The target is Protein PHLOEM PROTEIN 2-LIKE A1, from Mesangiospermae.

Target sequence: MQKYWVDESGYNCFTVYARDLSITWSSEQRYWHWLPLNDSSNEADIAVASLQNVCWLEVQGKLDASHLSPRVTYEVAFLVMMKDSSYGWNAPVTLKLECPGVDKKERTEILKDKFKNEFSELLVGTFSTGKGMEGDIKFSMFESGAWKRGLVIKGAVIHPAKSVKD

Starting binder sequence: MSEEERKRRLAEAERQLVQNPKNLYEMSSLTSEIIAEKAEKAIKSGSEADFADAEKTIDELDRFIKYQIKLGKRLIEEIKELRRQ

The two are predicted to dock like this:
Amino acid sequence: MQKYWVDESGYNCFTVYARDLSITWSSEQRYWHWLPLNDSSNEADIAVASLQNVCWLEVQGKLDASHLSPRVTYEVAFLVMMKDSSYGWNAPVTLKLECPGVDKKERTEILKDKFKNEFSELLVGTFSTGKGMEGDIKFSMFESGAWKRGLVIKGAVIHPAKSVKD
Amino acid sequence: MSEEERKRRLAEAERQLVQNPKNLYEMSSLTSEIIAEKAEKAIKSGSEADFADAEKTIDELDRFIKYQIKLGKRLIEEIKELRRQ
Repeated sequence: MQKYWVDESGYNCFTVYARDLSITWSSEQRYWHWLPLNDSSNEADIAVASLQNVCWLEVQGKLDASHLSPRVTYEVAFLVMMKDSSYGWNAPVTLKLECPGVDKKERTEILKDKFKNEFSELLVGTFSTGKGMEGDIKFSMFESGAWKRGLVIKGAVIHPAKSVKD
Repeated sequence: MSEEERKRRLAEAERQLVQNPKNLYEMSSLTSEIIAEKAEKAIKSGSEADFADAEKTIDELDRFIKYQIKLGKRLIEEIKELRRQ
């Protein structure tokens, strides 16, 4: 399930919910629980993926870039939360962004003590659409060395990057 | 590369080389039990969806195992290189 919306500047934005992500082992209750999203919007049918325990975190998503606004720099982020019971997040998680016709982008982030009890953005990367982009935007999160628990995934968001003075 | 960074990377690679086969065993053992349960369910139901569910779990295990084997080999090569200087 995807959500489409337009920001204040008229640019196209998307949410890819967790059910539309490829989450390895997500159908197995020993590794992941699917829980209802408890919010007051019309998202009552939306489920979040709650990590029970794995040593292989692999989450992949994609979005057809043809529906993105041209000449926009976009941000791709996972919408995640850490429960108080979270464990095993000292090892860096690898985040990858693959865009058509652009070199792959990769970054790492240590998630220990982050995103506590509130969904927030875990940045994957940014890209620019130019005159227009065809093909799939692919984004992923991966870690395979530590037993991990307590991550909750709502989905991923693709929206215009905010102007930041740097 | 600094000597401190080389020592840090070597220690981490050595730790991972020991942990890698333990992760391989533990995750594969649990997932194999899950596959057996899904197979029994699919056989009882005869459902195409249940067989597809079992097959998906098998494919996920295959990819996990292949990655862990490759990682173990890469860790050995990395340790050899880091120990050389």

All structures and effects on binding described here are computed, not measured, and may be mistaken.

## Isoleucine 34 to valine

In the binder's first helix, Ile34 rests against the target's Glu28, Arg30 and Tyr31. Changed to valine, it performs on a par in silico with the starting design, which remains the current lead. The shorter side chain reaches only Glu28, so the other contacts appear dispensable.

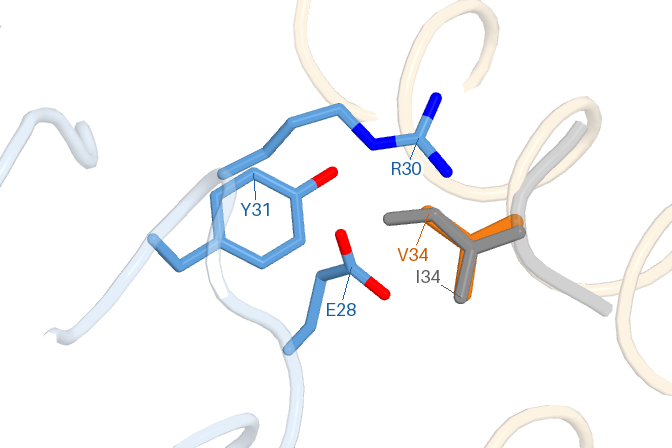
Isoleucine 34 to valine beside the target's Glu28, Arg30 and Tyr31, with the old side chain gray, the new one orange and target residues blue. Dashes in these pictures mark polar contacts in a single prediction; some don't hold up in repeat predictions, and the text doesn't count them.

## Glutamate 60 to tryptophan, leucine 61 to isoleucine

Both edits fall in the second helix. Glu60 lies against the target's Thr24 and Trp25 and hydrogen-bonds to the Trp25 backbone, while Leu61 only grazes Trp25. The variant underperforms in silico and is set aside. No reliable bound arrangement emerges. A bulky indole may crowd this target loop, but either edit could be responsible.

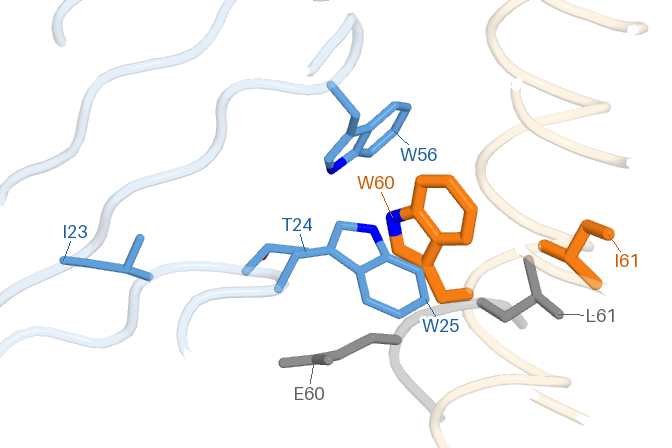
Glutamate 60 to tryptophan and leucine 61 to isoleucine, with the target's Ile23, Thr24, Trp25 and Trp56.

## Aspartate 53 to asparagine

Asp53, on the second helix, just brushes the target's Ser27. Asparagine makes no appreciable difference in silico, and the current lead stands. The amide finds no lasting partner, suggesting that charge matters little at this peripheral position.

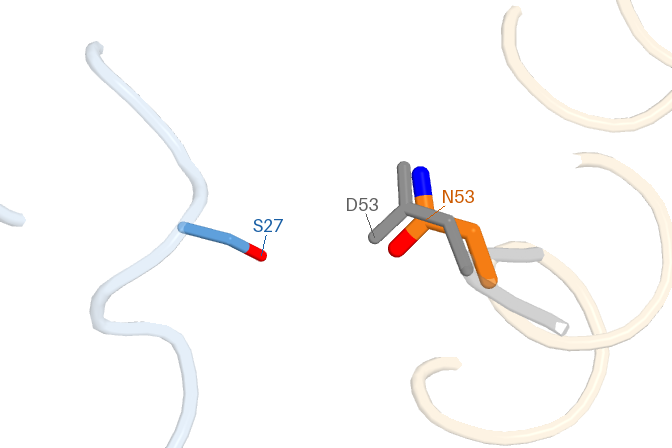
Aspartate 53 to asparagine, near the target's Ser27.

## Tyrosine 67 to phenylalanine

The second helix lays Tyr67 on Trp56 and Phe142, both in strands of the target. With phenylalanine there, the variant matches the current lead in silico without displacing it. The ring keeps both partners and also meets the target's Ser144, so the hydroxyl seems unnecessary.

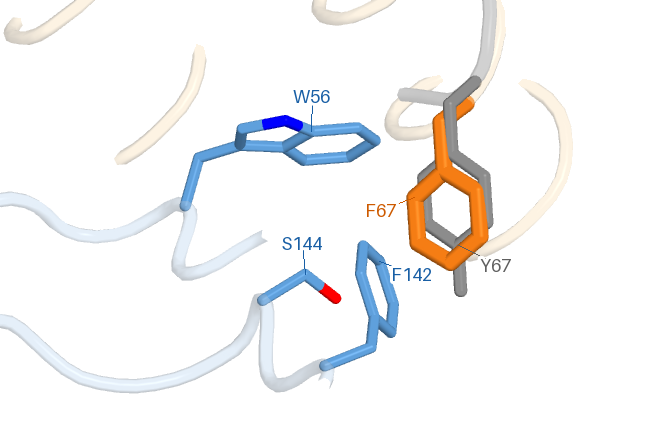
Tyrosine 67 to phenylalanine, with the target's Trp56, Phe142 and Ser144.

## Methionine 27 to alanine

Met27 extends from the first helix among the target's Trp25, Tyr31, Val54, Cys55 and Trp147. The alanine variant underperforms in silico and is dropped. Ala27 touches Trp147 and bonds to Tyr31 through its backbone, but a methyl group probably leaves this pocket underfilled. The binder's Glu60 and Arg63 also lose hydrogen bonds to the target.

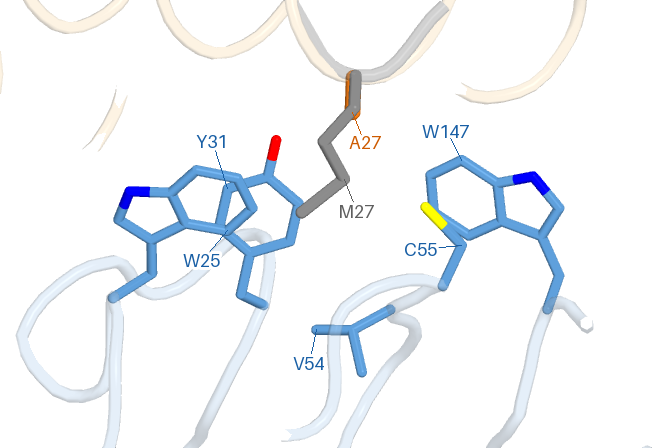
Methionine 27 to alanine, among the target's Trp25, Tyr31, Val54, Cys55 and Trp147.

## Glutamate 37 to lysine, lysine 38 to arginine

On the first helix, Glu37 forms a salt bridge with the target's Arg30, and Lys38 skims the target's Ser27 and Glu28. Together the edits leave performance in silico essentially level, and neither is kept. Lys37 has no stable partner, while Arg38 hydrogen-bonds to Ser27 and pairs with Glu28. One salt bridge may simply compensate for the other.

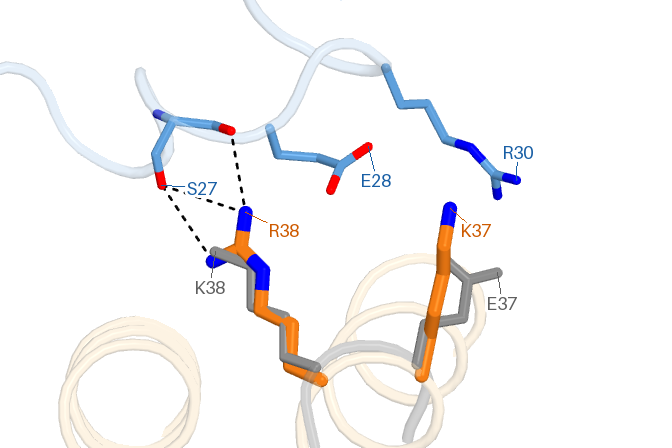
Glutamate 37 to lysine and lysine 38 to arginine, with the target's Ser27, Glu28 and Arg30.

## Asparagine 20 to arginine, methionine 27 to glutamine

Asn20, on the first helix, has no persistent target contact, whereas Met27 fills the pocket lined by the target's Trp25, Tyr31, Val54, Cys55 and Trp147. This variant outperforms the starting design in silico and becomes the current lead.

Gln27 retains the methionine's packing and adds hydrogen bonds to the backbone of the target's Cys55 and Trp56, plus one from its own backbone to Tyr31. Arg20 bonds to the target's Ser144, as does the binder's Gln68. Glutamine plausibly suits a pocket that offers backbone polar groups as well as aromatic walls, though the credit cannot be divided between the edits.

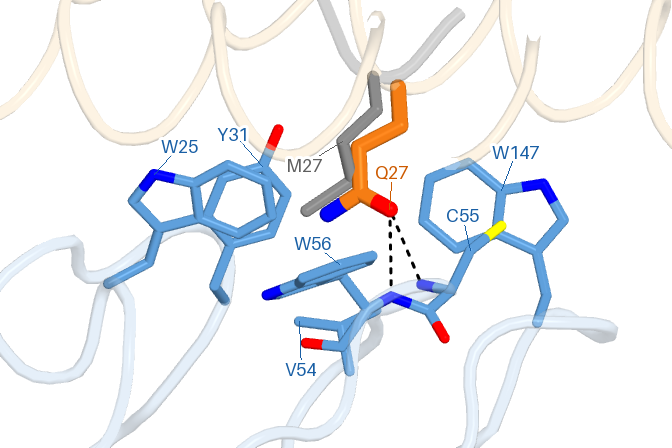
Methionine 27 to glutamine, among the target's Trp25, Tyr31, Val54, Cys55, Trp56 and Trp147.

## Tyrosine 67 to phenylalanine, alongside Arg20 and Gln27

In the current lead, Tyr67 covers the target's Trp56, Phe142 and Ser144. Phenylalanine again proves neutral in silico, and tyrosine stays. The contacts are unchanged, which points to the ring as the useful part.

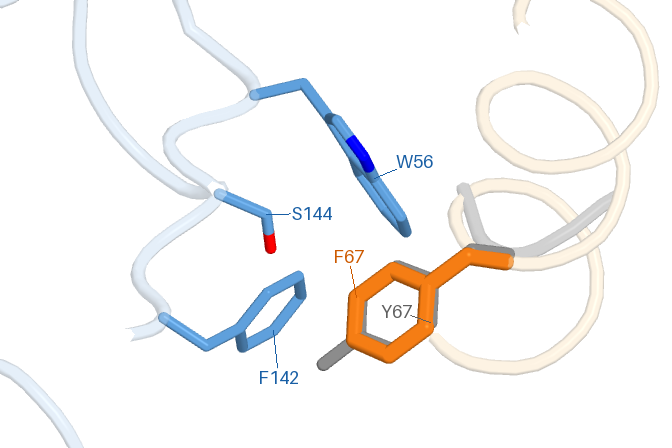
Tyrosine 67 to phenylalanine, against the target's Trp56, Phe142 and Ser144.

## Arginine 20 to tyrosine, tyrosine 67 to arginine

The binder's Arg20 hydrogen-bonds to the target's Ser144, next to the aromatic patch under Tyr67. Exchanging the two residue types gives a variant that underperforms badly in silico and is discarded. Tyr20 makes no consistent contact. Arg67 keeps Trp56 but leaves Phe142 and Ser144, and it pairs with the target's Glu58 while the binder's Arg63 loses that salt bridge. Losses at either edited position could explain the drop.

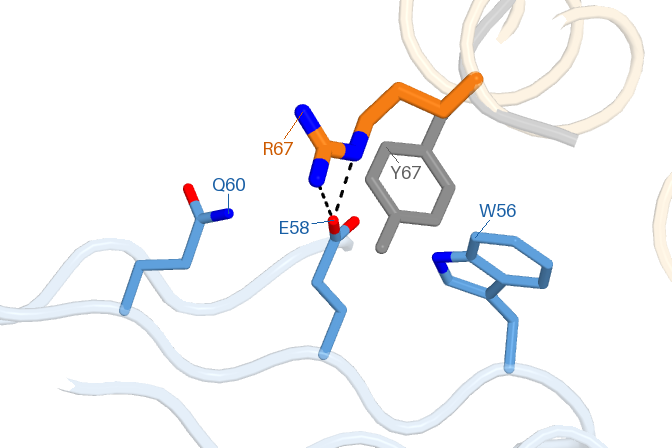
Tyrosine 67 to arginine, with the old binder laid onto the new pose and the target's Trp56, Glu58 and Gln60 drawn.

## Leucine 61 to tryptophan, arginine 63 to tyrosine

On the second helix, Leu61 is at the fringe of the target's Trp25, and Arg63 pairs with the target's Glu58. In silico the variant underperforms, so the current lead holds. Trp61 still only grazes Trp25, and Tyr63 leans on Trp56. The missing salt bridge is a likely cost, although the tryptophan may contribute.

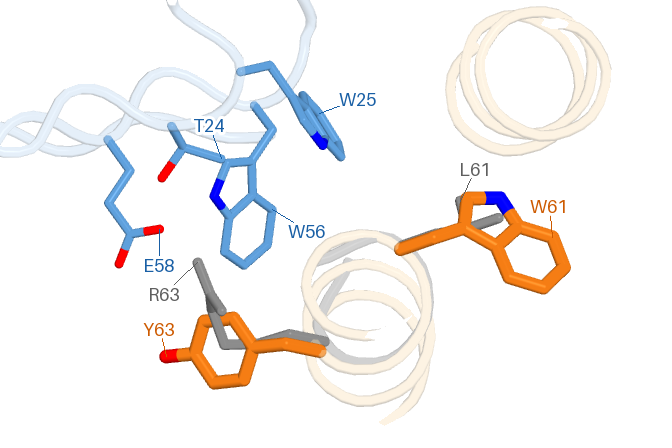
Leucine 61 to tryptophan and arginine 63 to tyrosine, with the target's Thr24, Trp25, Trp56 and Glu58.

## Threonine 31 to glutamate

Thr31 of the first helix sits against the target's Trp25 and hydrogen-bonds to its Tyr31 through both side chain and backbone. Glutamate underperforms by a wide margin in silico and is rejected. It still touches both rings and bonds to Tyr31, but the backbone bond disappears, and the binder's Gln27 loses contact with Tyr31 and Val54. A longer, charged side chain probably disturbs the fit around the pocket.

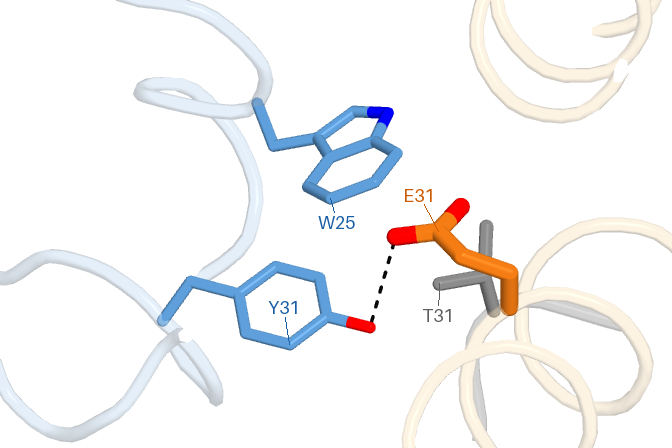
Threonine 31 to glutamate, beside the target's Trp25 and Tyr31.

## Glutamate 60 to aspartate

The binder's Glu60 contacts the target's Thr24 and Trp25, with a hydrogen bond to the latter. Shortened to aspartate, it outperforms the current lead in silico, and the variant takes over. Asp60 keeps the packing but not the hydrogen bond, so the contacts do not explain the gain. A compact acid may simply fit this loop more easily.

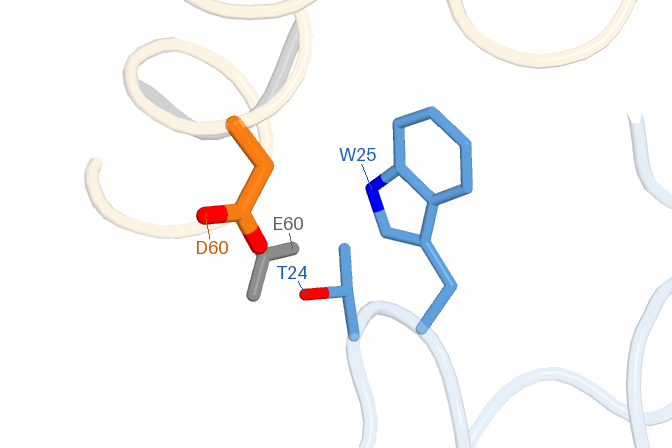
Glutamate 60 to aspartate, with the target's Thr24 and Trp25.

## Glutamine 68 to methionine, glycine 72 to methionine

Further along the second helix, Gln68 hydrogen-bonds to the backbone of the target's Ser144, and Gly72 has no regular target contact. The double methionine variant outperforms in silico and is carried forward as the current lead. Met68 settles on the target's Gly145, as does the binder's Arg20, which gives up a hydrogen bond to Ser144. Met72 finds no steady partner. Closer packing over the glycine may help, as may replacing a helix-weakening glycine in the binder; the effects are not separated.

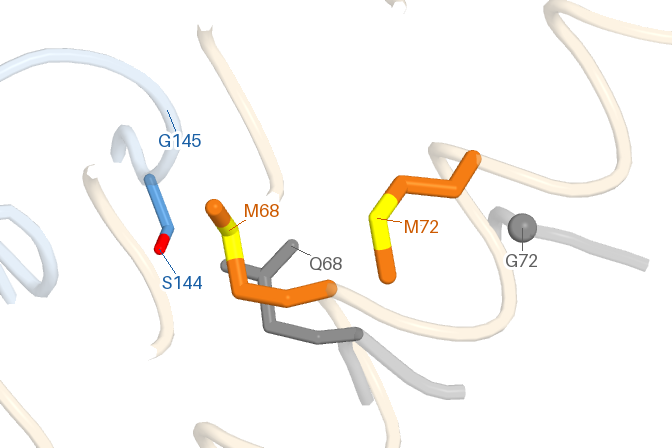
Glutamine 68 to methionine and glycine 72 to methionine, with the target's Ser144 and Gly145.

## Aspartate 60 to glutamate

The binder's Asp60 lies against the target's Thr24 and Trp25. Restoring glutamate makes the design underperform sharply in silico, and aspartate is retained. Glu60 gains a hydrogen bond to the Trp25 backbone, but the binder's Leu30, Phe64 and Met68 lose their respective contacts with the target's Arg30, Cys55 and Gly145. The longer acid may gain its bond at the expense of the wider fit.

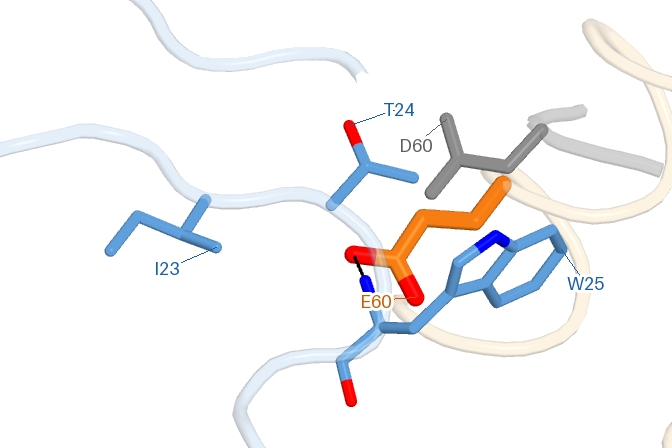
Aspartate 60 to glutamate, with the target's Ile23, Thr24 and Trp25.

## Tyrosine 67 to valine

The binder's Tyr67 spans the target's Trp56, Phe142 and Ser144. With valine, the variant heavily underperforms in silico and goes no further. Val67 reaches only Trp56, and the neighboring Met68 lifts off the target's Gly145. Since phenylalanine is tolerated, the patch seems to need a broad ring, not just a nonpolar group.

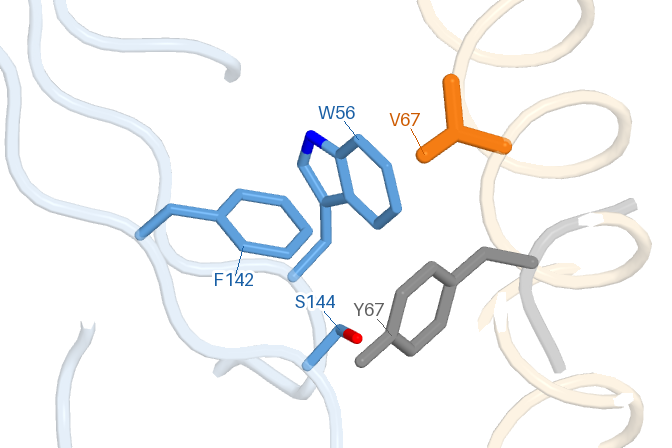
Tyrosine 67 to valine, with the target's Trp56, Phe142 and Ser144.

## Glutamine 27 to isoleucine, phenylalanine 64 to tryptophan

Gln27 occupies the pocket and bonds to the backbone of the target's Cys55 and Trp56. From the second helix, Phe64 presses on those same residues and Trp25. The variant underperforms severely in silico, and both edits are abandoned. No dependable binding arrangement is found. Branched isoleucine cannot make the amide's hydrogen bonds and tryptophan may be too large, but neither is tested alone.

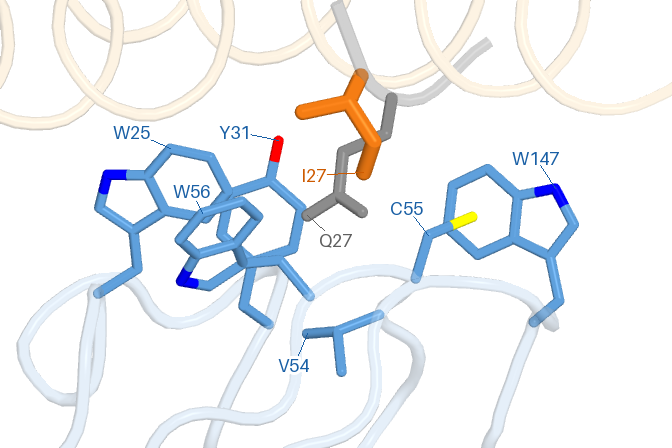
Glutamine 27 to isoleucine, among the target's Trp25, Tyr31, Val54, Cys55, Trp56 and Trp147.

## Leucine 30 to methionine

Leu30, on the first helix, nestles against the target's Arg30 and Tyr31. Methionine performs comparably in silico, leaving the current lead in place. It keeps both contacts, as a flexible chain of similar size might be expected to, and a new salt bridge from the binder's Glu33 to Arg30 brings no evident benefit.

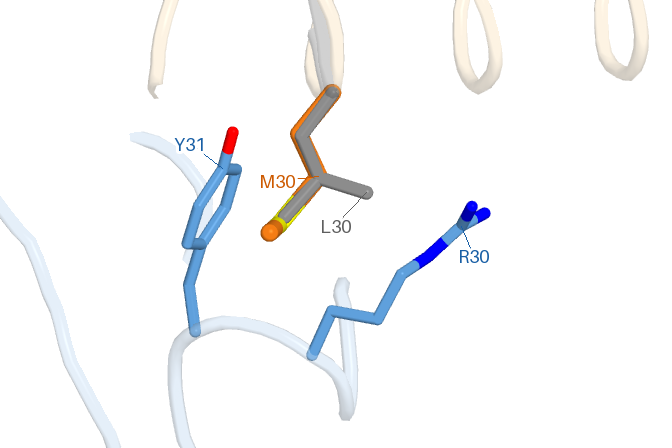
Leucine 30 to methionine, beside the target's Arg30 and Tyr31.

## Leucine 30 to phenylalanine

The same leucine, lying on the target's Arg30 and Tyr31, now becomes phenylalanine. In silico this variant markedly underperforms the current lead and is not adopted. Phe30 touches the same residues and some hydrogen bonds appear elsewhere, but the binder's Arg20, Gln27 and Arg63 lose contacts with the target's Gly145, Tyr31 and Trp56, respectively. A rigid ring may shift the binder where an aliphatic chain can adapt.

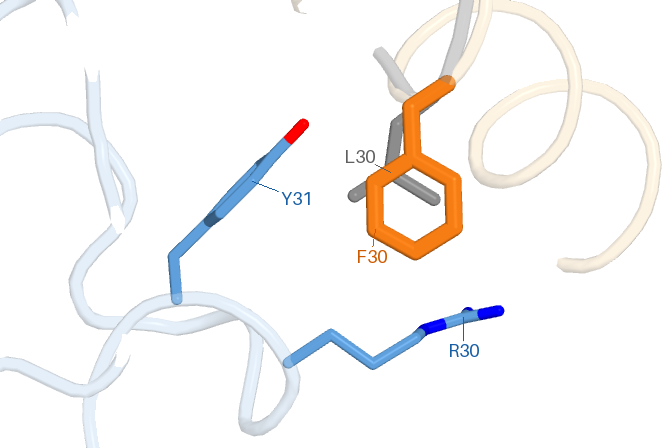
Leucine 30 to phenylalanine, beside the target's Arg30 and Tyr31.

## What the target favors

The best design carries Arg20, Gln27, Asp60, Met68 and Met72. It far outperforms the starting design in silico, and its interface is predicted with confidence.

Final binder sequence: MSEEERKRRLAEAERQLVQRPKNLYEQSSLTSEIIAEKAEKAIKSGSEADFADAEKTIDDLDRFIKYMIKLMKRLIEEIKELRRQ

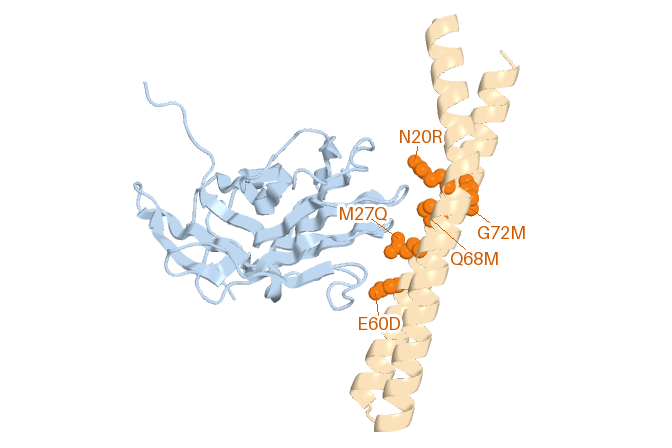
The whole final complex, with the target pale blue, the binder pale orange and side chains that differ from the start as orange spheres.

The predictions favor filling the target's Trp25, Tyr31, Val54, Cys55 and Trp147 pocket from binder position 27 with a long, unbranched side chain. The best design uses glutamine, which also bonds to the target's backbone. Nearby, the binder does well with a small threonine at 31, leucine or methionine at 30, and aspartate at 60. Position 67 needs an aromatic ring over the target's Trp56 and Phe142, with the hydroxyl optional.

Other features of the best design have support only from paired edits: Phe64 on the target's Trp25, Cys55 and Trp56, Arg63 paired with its Glu58, Arg20 and Met68 over its Gly145, and Met72 outside the interface. Binder positions 34, 37, 38 and 53 tolerate the changes tried.

The predictions argue against alanine at 27, phenylalanine at 30, glutamate at 31 or 60, and valine at 67. They also disfavor gaining a local hydrogen bond at the cost of packing across the rest of the interface.